User: The target is the antitoxin Xre/MbcA/ParS-like toxin-binding domain-containing protein from Mycobacteriales.

Target sequence: MAADDPLSQQRVLFLADVFSRAQLAKWIGVSPSQTSRWASGEERPGPAAAPALIDLEHVYSRARLVWGGDSARIWMESANAFLGGARPLDVLLTDGPARVLQALDAEMWGGAA

Starting binder: SLAELVERFRELLASADEMDADELYARLKELSDRLKEMEKEKGDNFDEEEEELLKEAFSLHSQIMMEWRAKKARQ

Co-folded model of the target and the binder:
């Protein structure tokens, strides 16, 4: 369950389309060739990368409900006052998704879409 | 334009102390709605300069929202 991601190929393909393959590799701290092997299904992400990729997709999907596609990515790359000026993308790696989701919720308009 | 919208965000933040919470929220919502509209119009067509402006817009948005929540908490 937590140690294996049976949807990892699909998740990597989706995230690489959103963040680019190069940026995704840089963010997670692996080589582009390793990211390519994940995308092809030749290899699954290991114990450090798999949870990070799951968290990234989760947070991005939530951010898309607020900001739309490109804007959600850019929001994740932007300094955020609720995160003390840190970027959501960076906080996600250091602190996990809960703090980032709280920041996103803090910026949500009550009930408006 | 996006540069004009960022300037509106800067102005709103600079004057936030002079507004009550309802006015600040309404002004911020107007700018946020305009930002969402521009995103729909441009799709994936933001260039690198525009992405930097968007980052500034998002940073300003979060700062103004934080000011609004602080005002609400004091009510």
């Amino acid at each position: 369950m937590a140690a294996d991601d049976p949807l990892s190929q699909q998740r990597v393909l989706f995230l690489a389309d959103v963040f680019s393959r190069a940026q995704l590799a840089k963010w997670i701290g692996v080589s582009p060739s390793q990211t390519s092997r994940w995308a092809s299904g030749e290899e699954r992400p290991g114990p450090a990368a798999a949870p990070a990729l799951i968290d990234l997709e989760h947070v991005y999907s939530r951010a898309r409900l607020v900001w739309g596609g490109d804007s959600a990515r850019i929001w994740m790359e932007s300094a955020n006052a609720f995160l003390g000026g840190a970027r959501p993308l960076d906080v996600l790696l250091t602190d996990g998704p809960a703090r980032v989701l709280q920041a996103l919720d803090a910026e949500m308009w009550g009930g408006a879409a | 334009s996006l540069a004009e919208l960022v300037e509106r965000f800067r102005e709103l933040l600079a004057s936030a102390d002079e507004m009550d919470a309802d006015e600040l929220y309404a002004r911020l919502k107007e700018l946020s709605d305009r930002l969402k509209e521009m995103e729909k119009e441009k799709g994936d067509n933001f260039d690198e300069e525009e992405e930097e402006l968007l980052k500034e817009a998002f940073s300003l948005h979060s700062q103004i929202m934080m000011e609004w929540r602080a005002k609400k908490a004091r009510q």

Advisor: All structures and binding effects here come from computation, not measurement.

User: Say what the binder mutations Y25R, E39Q and H61E do to the interaction with the target.

Advisor: They are predicted to loosen it greatly, leaving no reliable pose. In the starting binder, Tyr25 rests on the target's Trp109, Glu39 on its Ser71, and His61 touches its Trp67 and hydrogen-bonds to its Glu107. A glutamate at 61 may repel that acid, though the three mutations can't be separated. The start remains the running best.

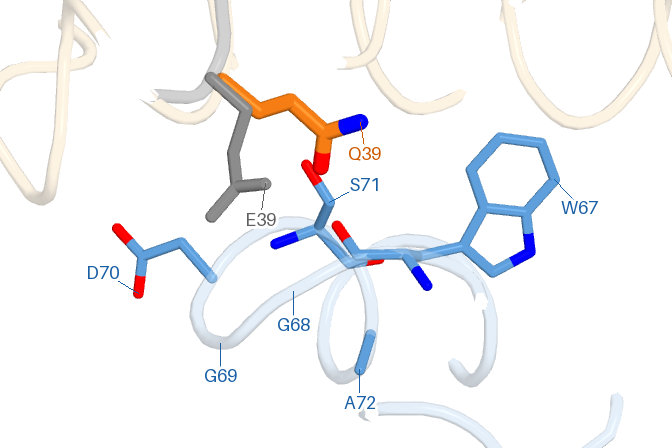
E39Q laid onto the starting pose near the target's Trp67 and Ser71, with the old side chain gray, the new one orange and target residues blue. Here and below, any dashes link polar atoms that lie close in one sampled model; the description keeps to bonds found in a majority of the models.

User: Does the K36V, D44E, R69E mutant hold onto the target as well as the running best?

Advisor: No, it is predicted to hold on far less well. Val36 still meets the target's Trp67, and Glu44 keeps an acid beside its Asp70. Glu69 retains the target's Phe82 but loses Arg69's contact and backbone hydrogen bond with Ala106. Binder residues 59, 61 and 63 also shed contacts, suggesting that the third helix sits less snugly.

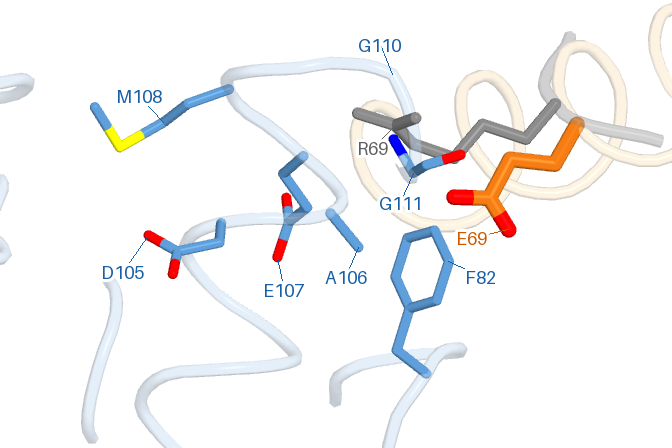
R69E beside the target's Phe82, Ala106 and Glu107.

User: I'm worried Y25W, K36L and R69Y might wreck binding. Should I be?

Advisor: Yes, binding is predicted to worsen sharply, with no dependable placement. In the running best, these positions meet the target's Trp109, Trp67, and Phe82 and Ala106, respectively. Two positive charges disappear and two bulky rings arrive, but which change matters is unclear.

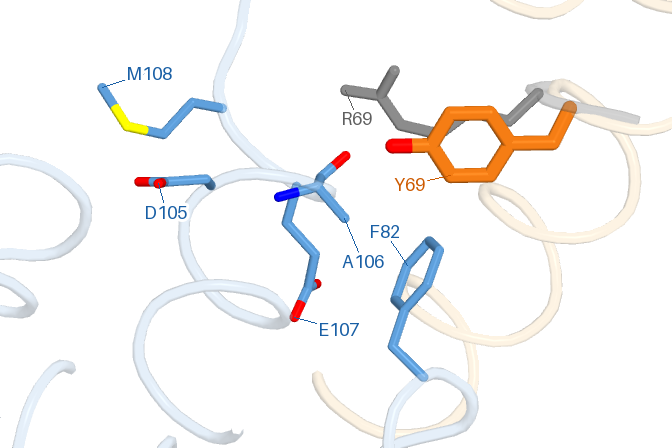
R69Y overlaid on the earlier pose, by the target's Phe82 and Ala106.

User: What's the effect of L35V, E51L and S62D on binding?

Advisor: Negative, and strongly so in the prediction, which finds no convincing complex. The binder's Leu35 only grazes the target's Trp67, but Glu51 forms a salt bridge with its Arg73, which leucine cannot. Ser62 nestles against the target's Asn80, Ala81 and Phe82, hydrogen-bonding to the Ala81 backbone. Aspartate could be costly to bury there.

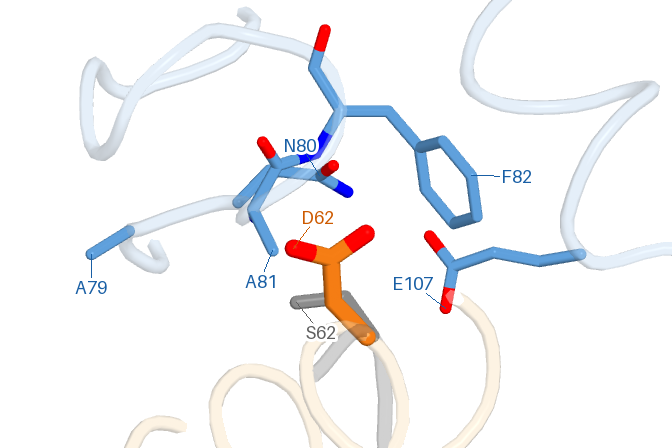
S62D placed on the earlier pose beside the target's Asn80, Ala81 and Phe82.

User: Is the D44T, F58S, Q63L mutant a weaker or stronger partner?

Advisor: Much weaker, the model suggests, and its position is unresolved. The binder's Asp44 lies by the target's Asp70, and Gln63 by its Ala81. Phe58 fills a largely hydrophobic patch formed by the target's Trp67, Ser71, Ile74 and Trp75. Serine would leave much of that uncovered, making it a plausible cause.

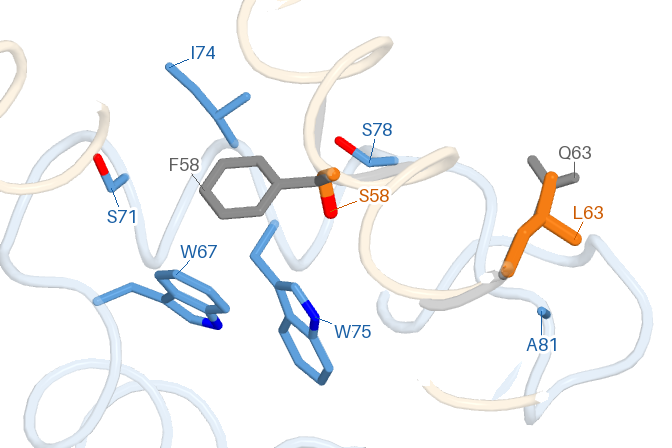
F58S and Q63L on the earlier pose, with the target's Trp67, Ile74, Trp75 and Ala81.

User: Say what D44K, K55H and S62H do to the interaction.

Advisor: They loosen it severely in the prediction, and no trustworthy pose emerges. A lysine at 44 could complement the target's Asp70, but any benefit is hidden. The binder's Lys55 normally lies against the target's Ser78, and a histidine ring replacing little Ser62 may crowd the target loop around Ala81.

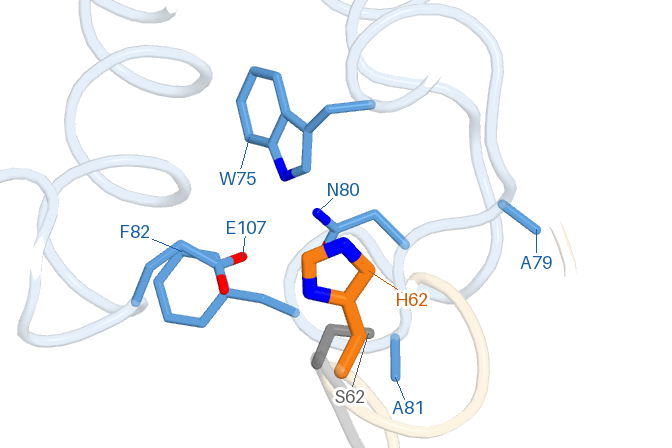
S62H near the target's Asn80, Ala81 and Phe82.

User: With K29R and F58Q, does the binder hold on as well as before?

Advisor: No, its predicted hold is far poorer, without a settled pose. The binder's Lys29 only brushes the target's Trp109 and Ala112, and arginine keeps its charge. Swapping Phe58's ring for a polar amide against the target's tryptophans looks more disruptive, although it isn't tested alone.

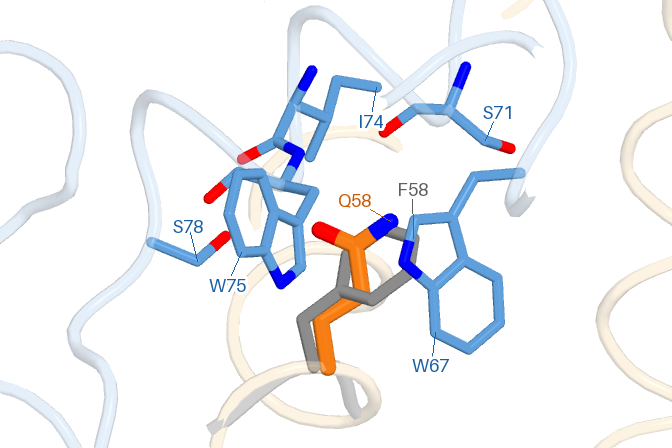
F58Q superimposed on the earlier pose, among the target's Trp67, Ile74 and Trp75.

User: Should I worry that L28K, K29L and K36I might wreck binding?

Advisor: Yes, binding is expected to fall steeply, and the complex can't be modelled reliably. All three sit on the binder's second helix, where Leu28 meets the target's Trp109, Lys29 skims it and Lys36 lies on its Trp67. A charge replacing Leu28 could upset hydrophobic packing, but that is only an inference.

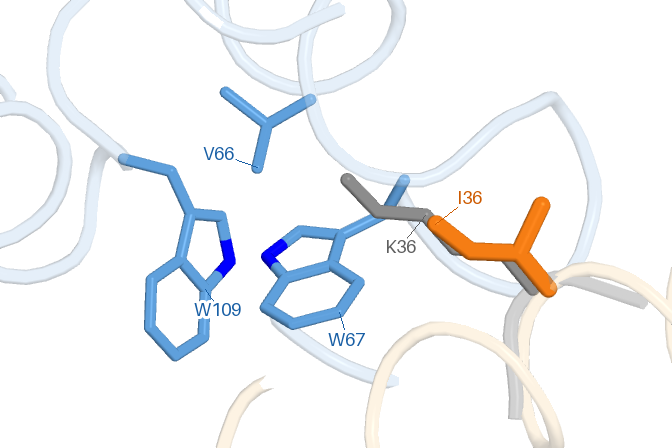
K36I set on the earlier pose near the target's Val66, Trp67 and Trp109.

User: What's the effect of F58L with S62H?

Advisor: Negative, by a wide predicted margin, with no credible binding arrangement. Leucine keeps binder position 58 hydrophobic but offers the target's Trp67 and Trp75 no flat ring. Histidine again adds bulk beside the target's Ala81. Either could be responsible, so this doesn't show that leucine alone is inadequate.

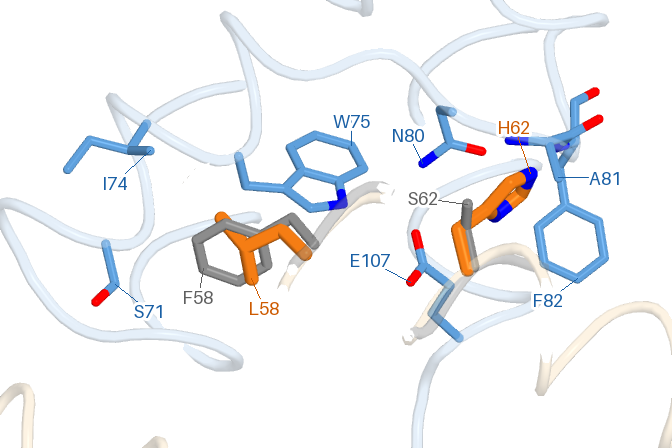
F58L and S62H mapped onto the earlier pose, by the target's Ile74, Trp75, Ala81 and Phe82.

User: Do E51I and M65I make a weaker or stronger partner?

Advisor: Weaker in the prediction, plainly though less drastically. Ile51 still touches the target's Ile74 but gives up the salt bridge to its Arg73. Ile65 keeps the target's Phe82 without reaching Glu107 or Trp109 as methionine does, and the binder's Ser59 leaves the target's Ala79. Lost polar pairing or an awkward branched side chain could contribute.

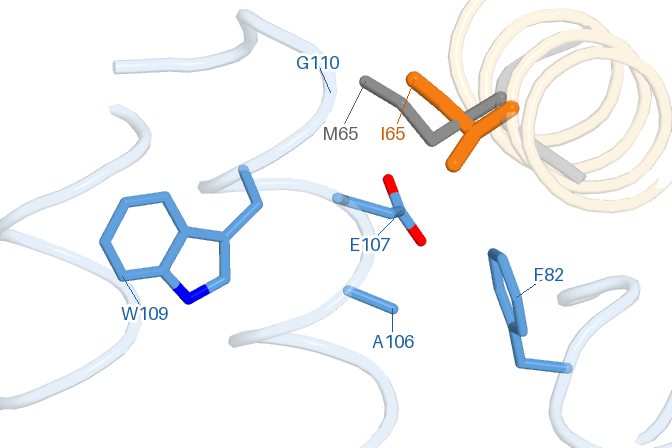
M65I with the target's Phe82, Glu107 and Trp109.

User: Tell me what K29R and M65L do to the interaction.

Advisor: They are computed to loosen it greatly, and the binder lands in a different pose. Arg29 leaves the vicinity of the target's Trp109 for its Gln10 and Phe14, forming a salt bridge with its Glu57. Leu65 trades the target's Phe82, Glu107 and Trp109 for Glu57 and His58. These contacts don't explain why such conservative swaps displace the binder.

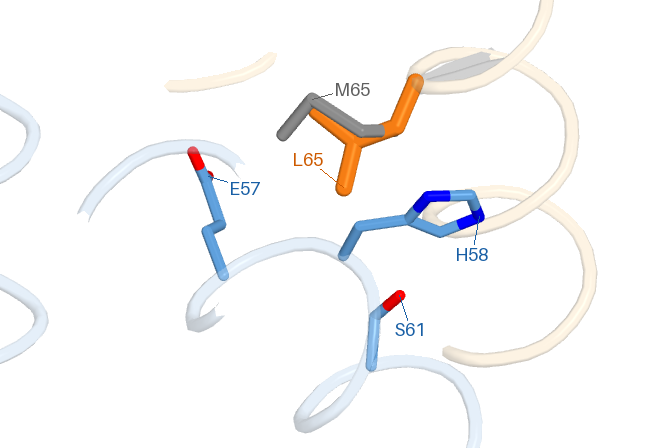
M65L, with the old binder laid onto the new pose, near the target's Glu57, His58 and Ser61.

User: Does the L35F, K36V, F58R mutant keep its hold on the target?

Advisor: No, it is modelled as holding far worse, with no clear docking position. Binder positions 35 and 36 both lie near the target's Trp67, and Arg58 would bring a charge into the hydrophobic patch that Phe58 covers. Serine, glutamine, leucine and arginine at 58 all accompany large losses, which points to the ring mattering.

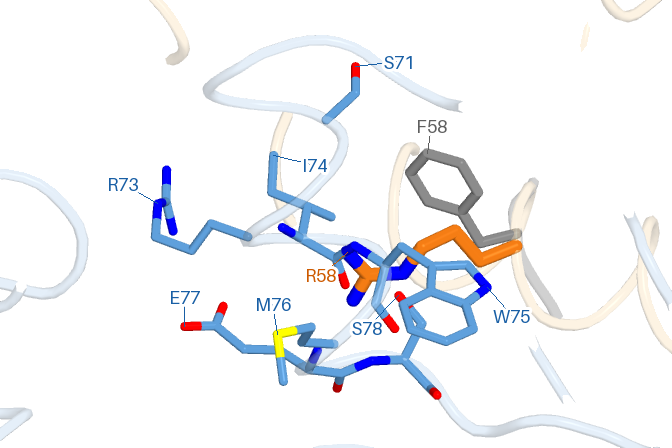
F58R laid over the earlier pose, near the target's Ser71, Ile74 and Trp75.

User: I'm worried about F46Y and R69K. Might they wreck binding?

Advisor: No, they are predicted to enhance it. In a binder loop, Phe46 hardly reaches the target's Asp70, whereas Tyr46 rests against it, its hydroxyl perhaps suiting that polar edge. Lys69 keeps the positive charge and the contacts with the target's Phe82 and Ala106, though the backbone hydrogen bond drops out of this model. The binder's Gln63 also loses the target's Ala81. Neither mutation can take sole credit, and both carry forward as the running best.

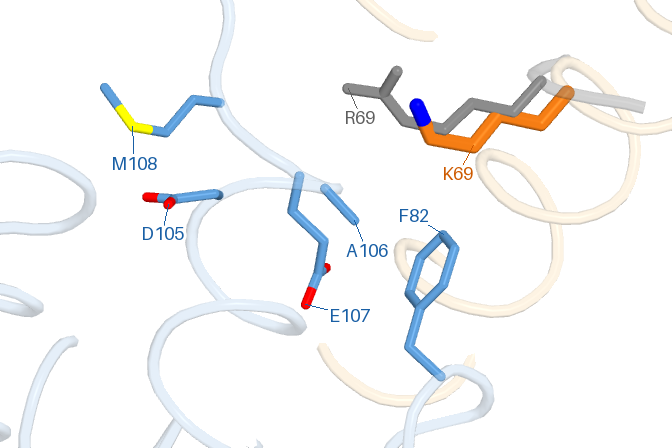
R69K next to the target's Phe82, Ala106 and Glu107.

User: What's the effect of adding E39M, H61R and M66Y?

Advisor: Positive, according to the prediction. In the running best, Glu39 touches the target's Gly68 and hydrogen-bonds to its Gly69 backbone; Met39 instead lies on Trp67 and Ser71. Arg61 gives up histidine's contact with the target's Trp109 but keeps Trp67, and forms both a salt bridge and a backbone hydrogen bond with Glu107. Tyr66 keeps the target's Phe82 while losing Ala81.

Elsewhere, the binder's Tyr46 gains the target's Ile74 and a hydrogen bond to Ser71, Phe58 reaches Ser78, and Ser62 packs less against Ala81. Better hydrophobic cover and charge pairing plausibly help together. All three mutations join the running best.

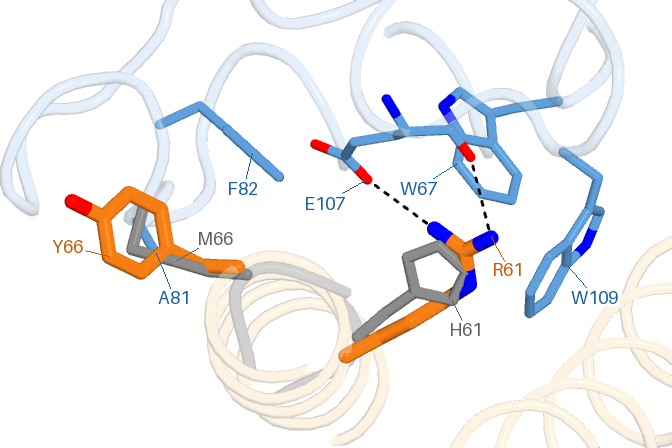
H61R and M66Y with the target's Trp67, Phe82 and Glu107.

User: Is the K55S, S62Y mutant a weaker or stronger partner than that?

Advisor: Far weaker, the prediction indicates, with no pose to rely on. Serine removes the salt bridge that the binder's Lys55 now makes with the target's Glu77. Tyrosine probably overfills Ser62's place beside the target's Asn80 and Ala81, consistent with the aspartate and histidine mutants.

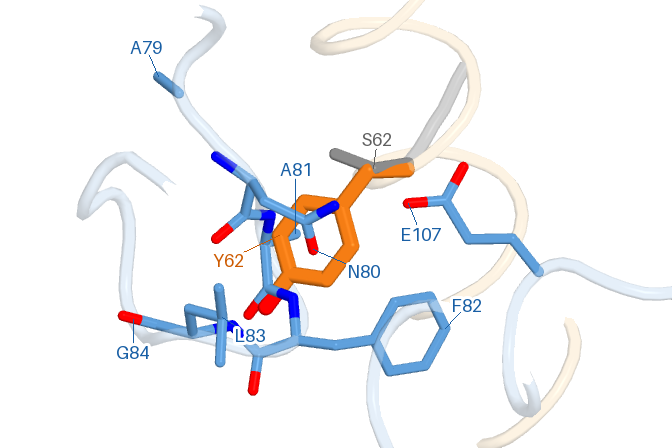
S62Y overlaid on the earlier pose, beside the target's Asn80, Ala81 and Phe82.

User: Say what E51Q and M65A do to the interaction.

Advisor: Nothing notable; it is predicted to hold, and the running best stays. Gln51 replaces the salt bridge to the target's Arg73 with a hydrogen bond, keeps Ile74 and removes a like charge near Asp70 and Glu77. Ala65 touches only the target's Phe82, and binder residues 25, 28 and 29 lose Trp109, while Tyr66 gains Ala81. The mutations might offset each other, but shorter reach at 65 seems insufficient to explain the isoleucine and leucine mutants.

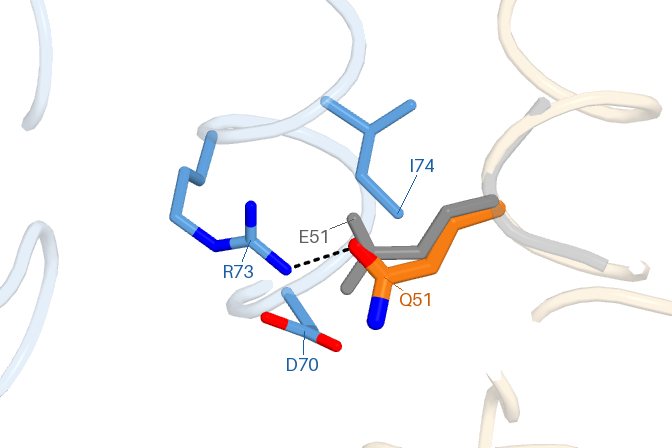
E51Q among the target's Asp70, Arg73 and Ile74.

User: Does the E18G, M39I, K71A mutant hold on as well as the running best?

Advisor: Yes, about as well in the model, so nothing is carried forward. Binder positions 18 and 71 make no lasting target contact, and Ile39 covers the target's Trp67 and Ser71 as methionine does. The binder's Tyr46 loses its hydrogen bond and Lys69 leaves the target's Ala106, while Tyr66 gains Ala81, with little net effect.

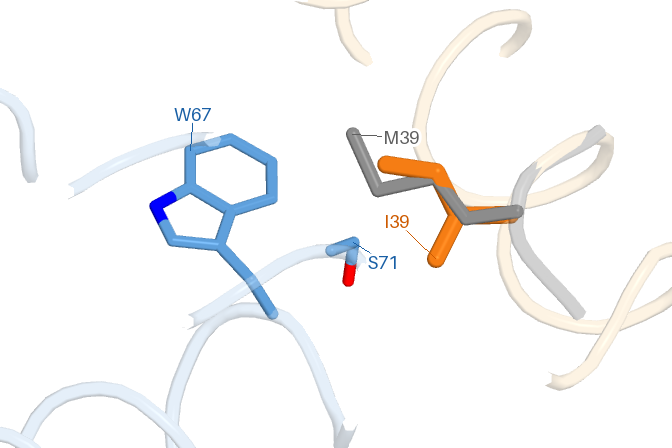
M39I against the target's Trp67 and Ser71.

User: Should I be worried that K29V, K36L and S62A might wreck binding?

Advisor: No, predicted binding is about unchanged, and the running best stays. Val29 keeps the target's Trp109. Leu36 loses lysine's hydrogen bond to the target's Val66 backbone but touches both Trp67 and Trp109, so lysine isn't essential here. Ala62 gives up the hydrogen bond to the target's Ala81 and only skims that loop. Binder residues 28, 59 and 65 also lose contacts. Small size at 62 seems to matter more than the hydroxyl.

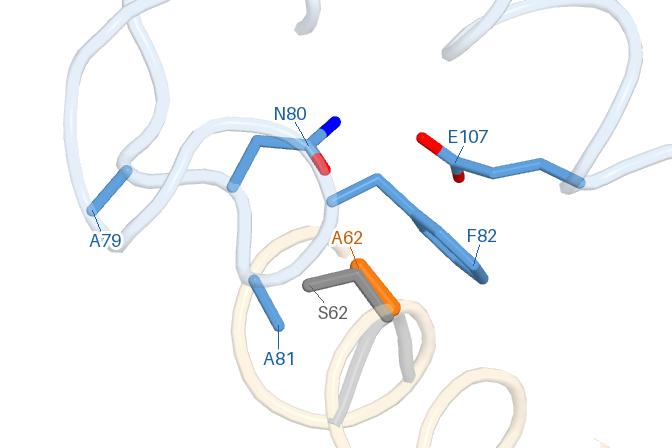
S62A by the target's Asn80, Ala81 and Phe82.

User: Which design is best overall, and what does this target want?

Advisor: The best carries E39M, F46Y, H61R, M66Y and R69K. It is predicted to bind better than the start, with a confidently modelled interface.

Final binder: SLAELVERFRELLASADEMDADELYARLKELSDRLKEMMKEKGDNYDEEEEELLKEAFSLRSQIMYEWKAKKARQ

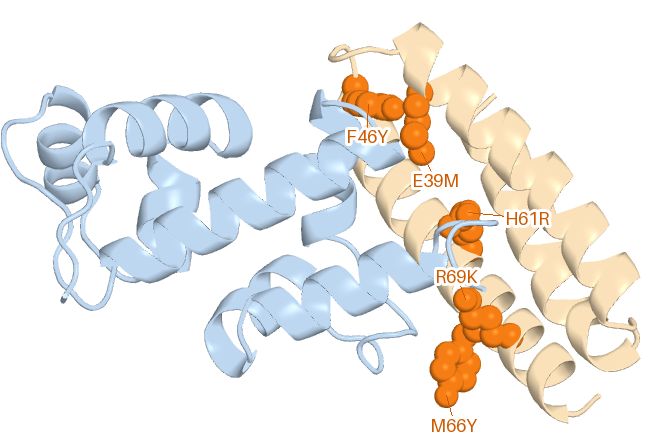
The whole final complex, with the target pale blue, the binder pale orange and side chains that differ from the start as orange spheres.

The binder's third helix carries most of the interface. The predictions favor phenylalanine at 58 against the target's Trp67, Ile74 and Trp75, a small serine or alanine at 62 beside its Ala81, and arginine at 61 paired with its Glu107. They also favor tyrosine at 66 and lysine at 69 by the target's Phe82, a polar residue at 51 facing its Arg73, and lysine at 55 near its Glu77. Outside that helix, methionine or isoleucine at 39 suits the target's Trp67, and tyrosine at 46 suits its Asp70 and Ser71. Contacts with the target's Trp109 look more negotiable.

The predictions disfavor replacing the binder's Phe58, putting bulk or charge at 62, acids at 61 or 69, and isoleucine or leucine at 65. Every mutant combines mutations, so each preference is an inference.